# Reading a minibinder's interface with a PqqD family protein

The target is a PqqD family protein from Pseudomonadota, or possibly one domain of it. Its binding site spans a set of strands and a neighbouring, largely nonpolar patch on its helices.

Target sequence: MLELSTVVKRSSQQVACNLNDEVALLHLDSALYFGLQGVGAQIWSGLEEPRSVADICNDIVRDFDVAPAECRTDVIKFLASLQEAGLIEAVV

Starting minibinder, 66 residues: SNLSALGGEGFVSFREVYKKRAGEELTEEEYNYLMEVLKRSDISKKEKEEKVKEIFKNLDEKAKAQ

Co-folded model of the target and the binder:
Amino acid sequence: MLELSTVVKRSSQQVACNLNDEVALLHLDSALYFGLQGVGAQIWSGLEEPRSVADICNDIVRDFDVAPAECRTDVIKFLASLQEAGLIEAVV
Amino acid sequence: SNLSALGGEGFVSFREVYKKRAGEELTEEEYNYLMEVLKRSDISKKEKEEKVKEIFKNLDEKAKAQ
Repeated sequence: MLELSTVVKRSSQQVACNLNDEVALLHLDSALYFGLQGVGAQIWSGLEEPRSVADICNDIVRDFDVAPAECRTDVIKFLASLQEAGLIEAVV
Repeated sequence: SNLSALGGEGFVSFREVYKKRAGEELTEEEYNYLMEVLKRSDISKKEKEEKVKEIFKNLDEKAKAQ
């Protein structure tokens, strides 16, 4: 389970492209696709450099006017999905 | 906002995305091209991203034409 202190980064095993208002992610080995819009696309865009889960949540709370506890739950679930698919990694 | 829908389309194969958006099956030639692009070791990640962008742009054009 990802924690607020966990630092994540984009995996090297993916390619991403922007198409209109969407970020399309493909895993290099599986060709699994993940389409990101809105908040998800903004989170991905912010991972150009490694970032902690807490910092990601703080940016989203600020930009989308959502409750911090709801933000943490949703962001952690989203990042866990990306991690499971091999699209992001925890930094040691 | 869309926080509860952060997962969007989720993790699906490109074949499934293509069929849903284009309304037709991806041809063997198109699929083999994508797999070749993803697996090449002689081109940079940026070059892979540009080629994948072309594939998705073509998919978008097909979807709009329907």

Every structure here is a prediction, and every verdict on binding is computed rather than measured.

At the start, the binder's opening loop lies against the target's helices, while its own helices cover the strands. Each design makes one or more replacements in the running best and is compared with it.

## 1. S1H+L6K+R21D

Is a gain, a loss or no change predicted from S1H+L6K+R21D? A loss. In the starting design, binder loop residue L6 rests against target V39, D74 and F78, while binder R21 forms a salt bridge with target E22 and a hydrogen bond with target Y33. Binder S1 only grazes the target.

The variant cannot be placed reliably. Lysine in a greasy patch and aspartate facing a glutamate are both plausible causes.

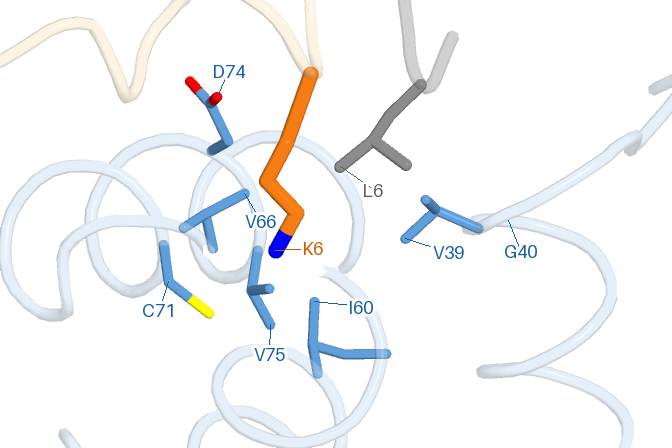
L6K is laid onto the earlier pose, with the old side chain gray, the new one orange and target residues including V39, D74 and V75 blue. Each close-up shows one of several predicted models, with close polar atoms joined by dashes; only those that persist from model to model count as bonds in the text.

## 2. S13L+E49F+V52F

Could you say whether the binder is predicted to attach better after S13L+E49F+V52F? No, it is expected to attach less well. On the binder's third helix, E49 originally meets target V15 and V52 meets target L26, while loop residue S13 makes little contact. No dependable pose emerges afterwards, perhaps because the aromatic rings crowd the strands.

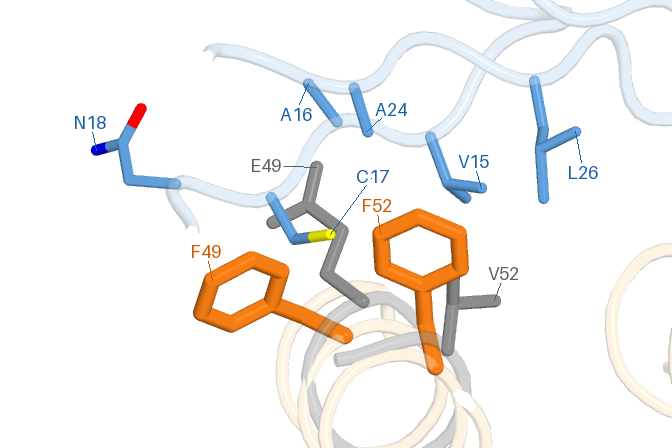
E49F and V52F are laid onto the earlier pose beside target V15, C17 and L26.

## 3. K48R+V52I

Does the K48R+V52I variant hold the target more tightly? Seemingly not; its predicted grip loosens. Binder K48 and V52 start against target V15 and L26 respectively, and the variant's placement is uncertain. Both replacements keep their chemical character but add bulk, which suggests limited room under the third helix.

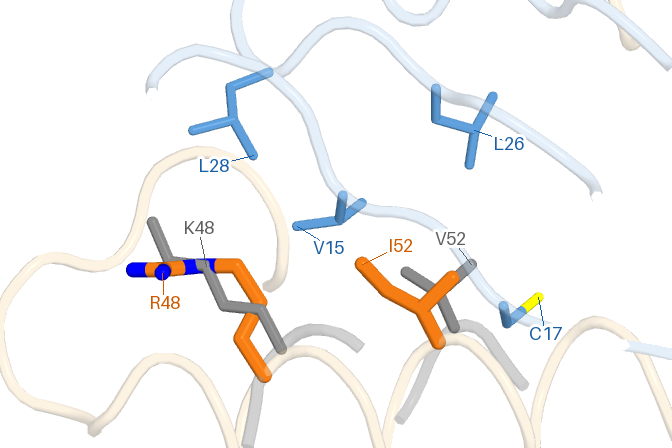
K48R and V52I are overlaid on the earlier pose near target V15, C17, L26 and L28.

## 4. K45Q

Gain, loss or no change from K45Q? Essentially no change is predicted. At this third-helix position, glutamine keeps lysine's hydrogen bond to the backbone of target Q14 but gives up contact with target V15. The positive charge appears dispensable. The starting design remains the running best.

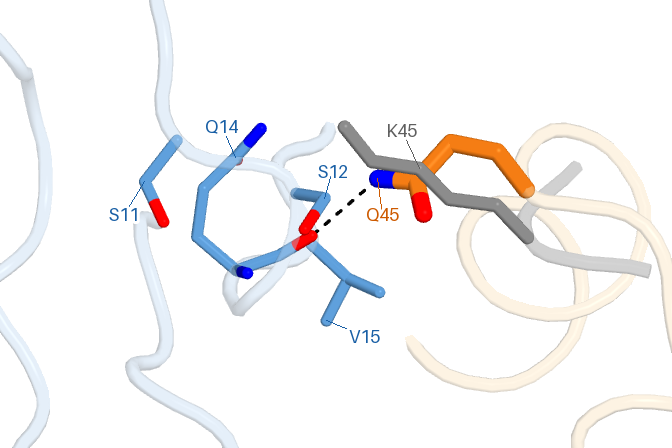
K45Q appears with target S11, S12, Q14 and V15.

## 5. G10L+F11A

Would you expect better attachment after G10L+F11A? The predicted attachment is about as before. Binder loop residue F11 reaches target F34, S81, L82, A85 and L87. Of these, alanine keeps only F34, but it adds a backbone hydrogen bond with target Y33, and the new binder L10 also leans on F34. These contacts may offset the missing ring, or the ring may contribute little. Neither replacement is kept here.

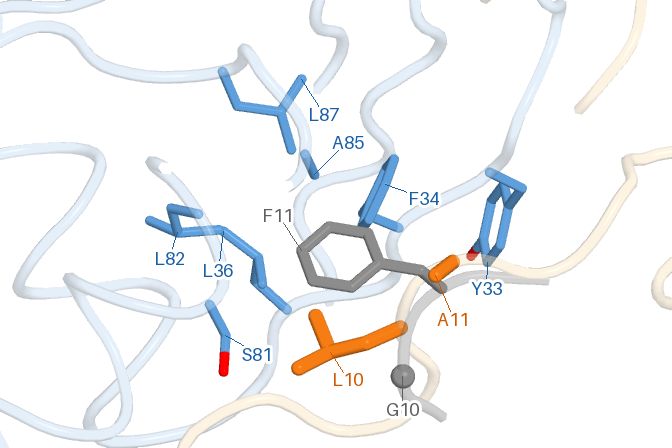
G10L and F11A are shown near target Y33, F34, L82 and L87.

## 6. S1I+S4H+E49Y

Does S1I+S4H+E49Y give a tighter hold? Seemingly not; the modelled grip weakens. Binder S1 and S4 have little or no contact to lose, whereas E49 sits against target V15. The variant has no trustworthy pose. As in design 2, an aromatic residue at position 49 accompanies a loss, though neither design isolates it.

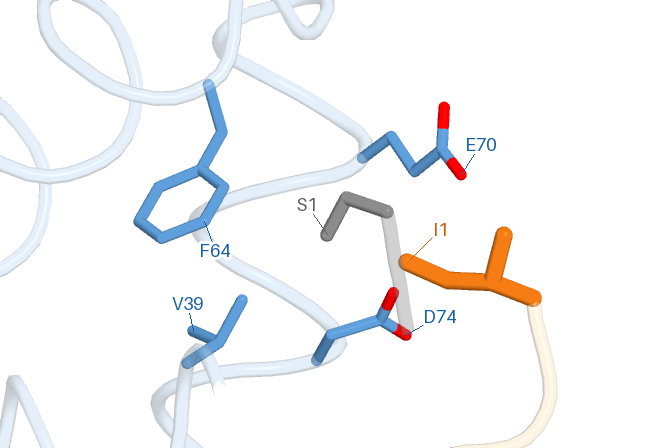
S1I is laid onto the earlier pose near target V39, F64, E70 and D74.

## 7. G10E+V17E

Is G10E+V17E a gain, a loss or no change? About no change is computed. Binder position 10 still only brushes target F34. On the first helix, E17 lies against target Y33 as valine did, presumably through the nonpolar stem of its side chain. The running best is unchanged.

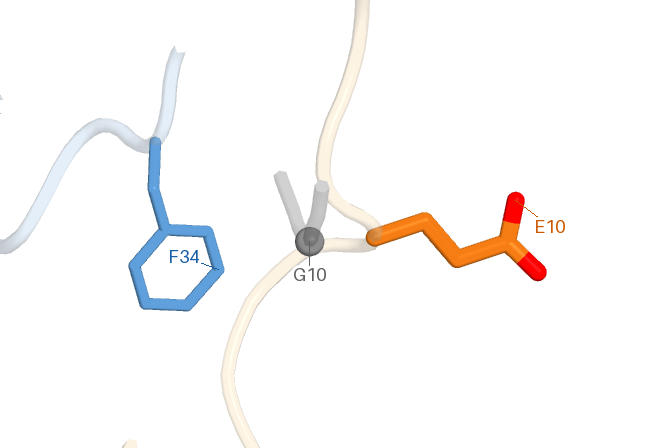
G10E is shown beside target F34.

## 8. L59I

Can you tell whether the binder attaches better after L59I? Yes, it is predicted to attach better. Neither leucine nor isoleucine at this third-helix position keeps steady contact with the target. Elsewhere, binder L3 gains target C71, while hydrogen bonds from binder R21 to target Y33 and binder D60 to target N20 disappear. These contacts do not explain the gain. L59I is carried forward in the new running best.

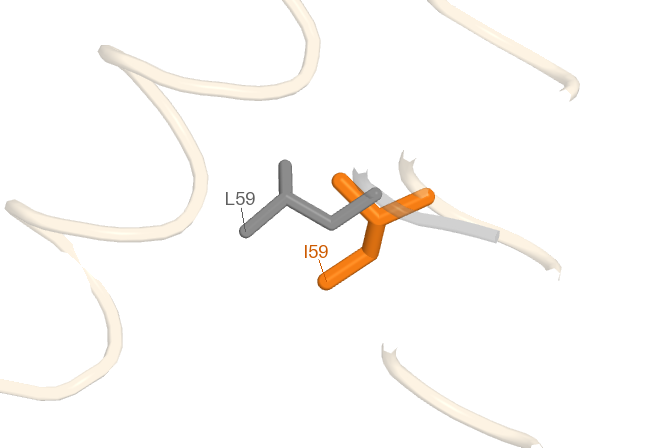
L59I is shown with no target residue near enough to draw.

## 9. S13L+K53W+F56V

Does the S13L+K53W+F56V variant hold on more tightly? Seemingly not; its predicted grip is far looser. In the running best, binder F56 spreads across target L19, A24, L26 and Y33, binder K53 touches target C17, and binder S13 is peripheral.

The variant finds no reliable pose. Valine probably cannot cover the nonpolar surface that the ring covers, although the bulky tryptophan or S13L may share responsibility.

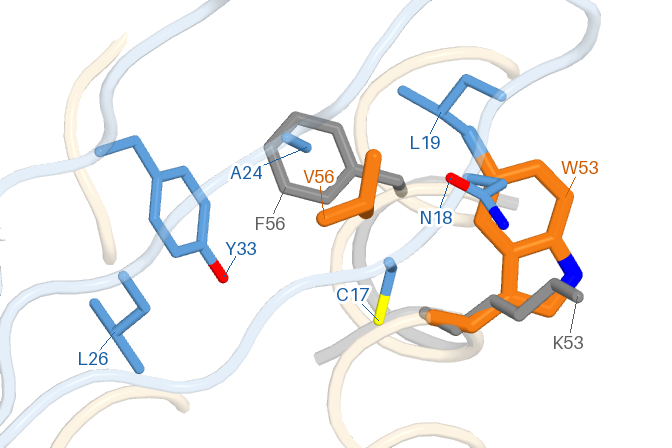
K53W and F56V appear with target C17, L19, A24, L26 and Y33.

## 10. L3K+S4A+R21K

Gain, loss or no change from L3K+S4A+R21K? A predicted loss. Beforehand, binder L3 nestles against target V39, C71 and D74, binder S4 skims that same aspartate, and binder R21 pairs with target E22. The new contacts are uncertain. Putting a charge in leucine's partly nonpolar niche is a likely cost, and lysine at 21 may not reproduce arginine's reach.

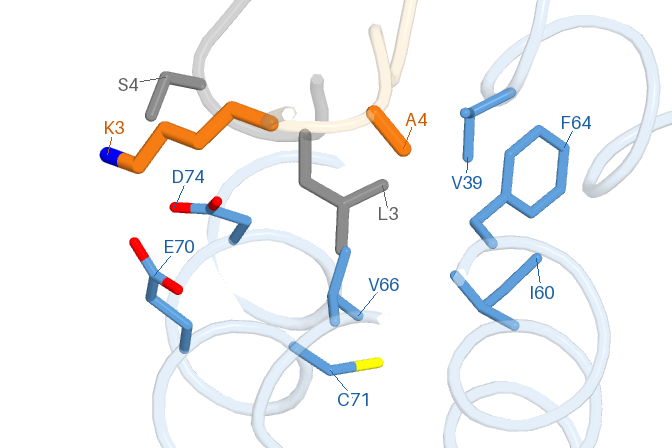
L3K and S4A are overlaid on the earlier pose near target V39, I60, C71 and D74.

## 11. F11A+V17E+E49D

Could you say whether attachment improves after F11A+V17E+E49D? Yes, better attachment is predicted. Binder A11 keeps only target F34 from the ring's contacts, and binder E17 stays on target Y33. The shorter D49 retains the hydrogen bond to the backbone of target A16 but loses target V15. Elsewhere, binder F14 gains target L26, and binder R21 recovers its hydrogen bond to target Y33.

F11A and V17E each appeared earlier in a design that changed little, and no single replacement can take the credit. All three enter the running best.

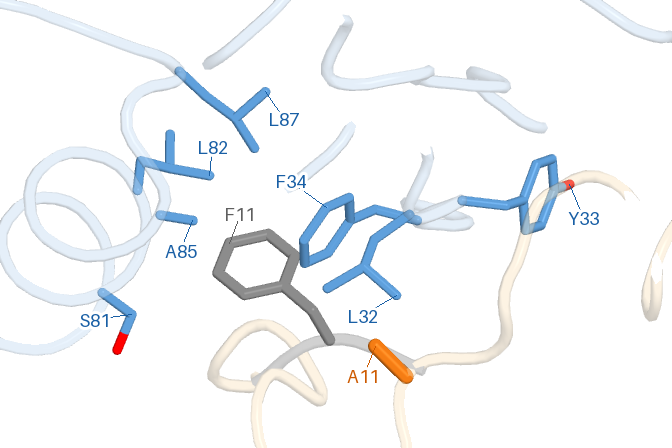
F11A is shown with target L32, F34, L82, A85 and L87.

## 12. L26P+D49E

Does the L26P+D49E variant grip the target more tightly? Seemingly yes, and by a large predicted margin. Restoring glutamate at binder position 49 recovers contact with target V15 while preserving the bond to the backbone of target A16. Binder L6, L38 and V52 also gain target V75, A31 and L26 respectively.

The binder's own position 26 lies in a loop, with no steady target contact before or after. Proline may stiffen that loop, and glutamate may fit better than aspartate, but their effects cannot be separated. Both are carried forward.

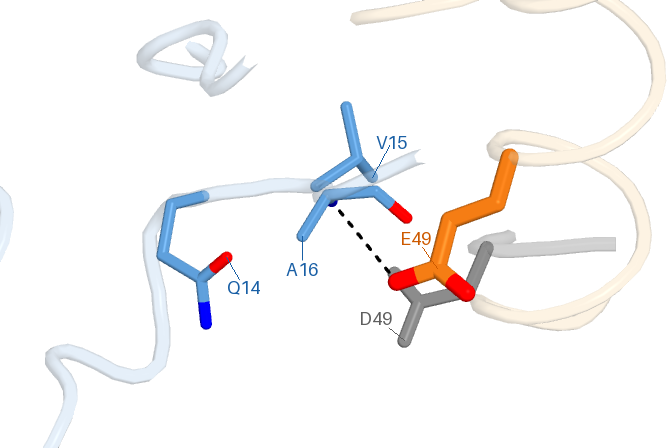
D49E appears beside target Q14, V15 and A16.

## 13. K45L+E49S

Does K45L+E49S bring a gain, a loss or no change? Little change is predicted. Binder position 45 trades its hydrogen bond to target Q14 for nonpolar contact with target L28. Serine at 49 still bonds to the backbone of target A16 but no longer rests on V15. The trades may balance, or both positions may simply be tolerant. Neither replacement is kept.

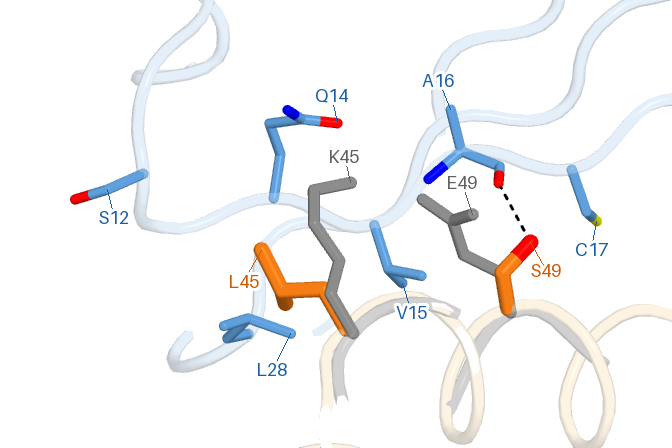
K45L and E49S are shown near target Q14, V15, A16 and L28.

## 14. L38W+F56I

Would you say the binder attaches better after L38W+F56I? No, it is predicted to attach far less well. On the second helix, binder position 38 keeps target L28 but shifts from target A31 to L26. Binder I56 retains target L19 while losing the ring's contacts with L26 and Y33. Together with design 9, this points to a need for F56, although tryptophan's bulk could also hurt.

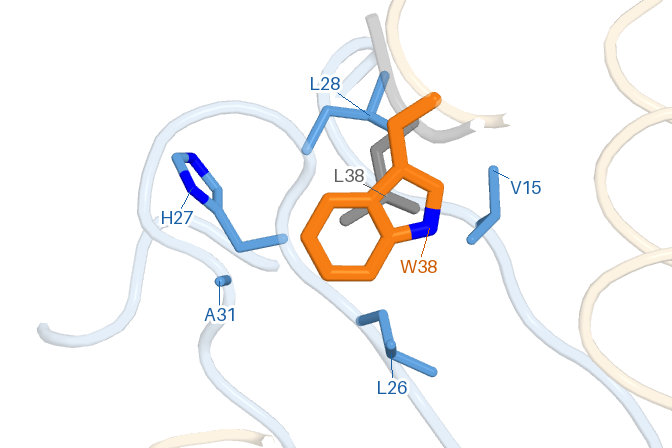
L38W appears with target V15, L26, H27, L28 and A31.

## 15. E49V

Does the E49V variant hold on more tightly? Seemingly not; its predicted grip stays similar. Valine loses the hydrogen bond to target A16 and instead sits against target V15 and C17. Neither the charge nor that bond seems essential when a compact side chain supplies nonpolar contact. The running best keeps E49.

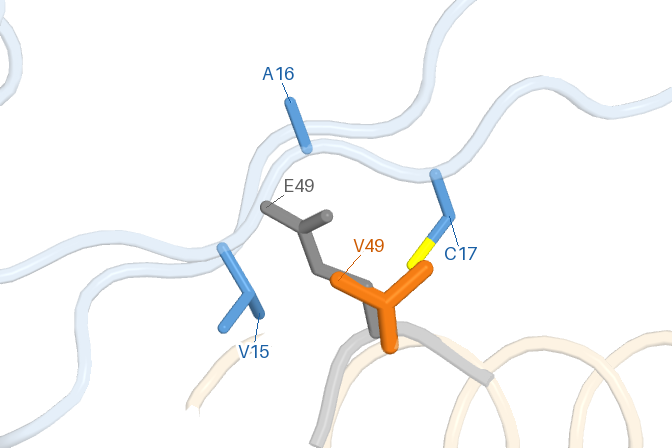
E49V is shown beside target V15, A16 and C17.

## 16. L3H+E17F+L38M

Gain, loss or no change from L3H+E17F+L38M? A large predicted loss. Binder L3 fits among target V39, I60, V66, C71 and D74. Histidine adds a hydrogen bond to D74 but abandons V39, I60 and C71. Binder F17 and M38 preserve their predecessors' contacts, although binder R21 loses its bond to target Y33. Poorer filling of the nonpolar pocket is a likely cause, consistent with design 10 but not isolated. None of these replacements is kept.

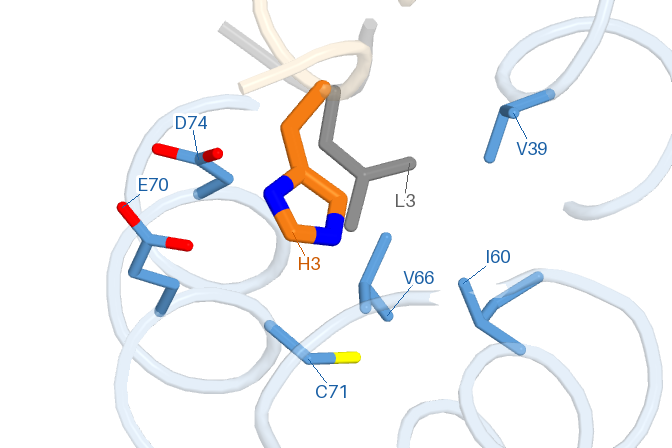
L3H appears among target V39, I60, V66, E70, C71 and D74.

## The resulting binder and the target's preferences

The overall best is design 12, which differs from the start by F11A+V17E+L26P+L59I. It is predicted to bind far better than the start, and its interface is modelled with confidence.

Final sequence: SNLSALGGEGAVSFREEYKKRAGEEPTEEEYNYLMEVLKRSDISKKEKEEKVKEIFKNIDEKAKAQ

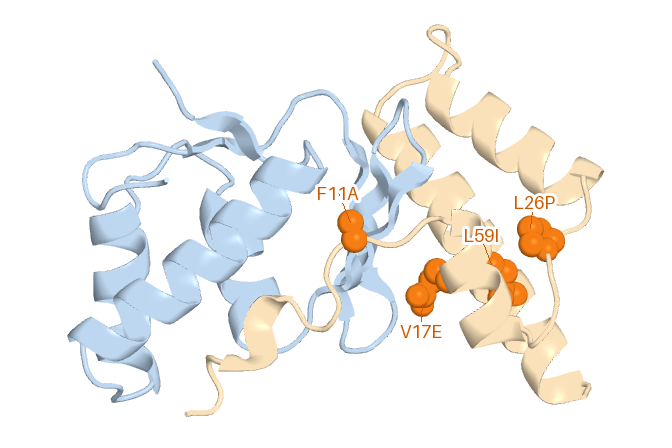
The whole final complex shows the target in pale blue and the binder in pale orange, with side chains that differ from the start as orange spheres.

Against the target's helices, the predictions favor leucines at binder positions 3 and 6, covering the nonpolar patch around target V39. Against the strands, they favor an aromatic ring at 56 over target L19, L26 and Y33, with a compact valine at 52 and a leucine at 38 beside target L28 and A31.

Polar contacts accompany this packing. Binder V12 and F14 form backbone hydrogen bonds with target Y33 and A31, and binder R21 offers a positive charge to target E22. Binder positions 11, 17 and 45 allow some variety, and position 49 accommodates glutamate, serine or valine. Positions without steady target contact also deserve attention, as isoleucine at 59 shows.

The predictions disfavor designs with charged or polar residues at 3 or 6, an acid at 21, aromatic rings at 49, extra bulk at 52, or a smaller aliphatic side chain at 56. Each of these warnings is inferred from replacements made in combination.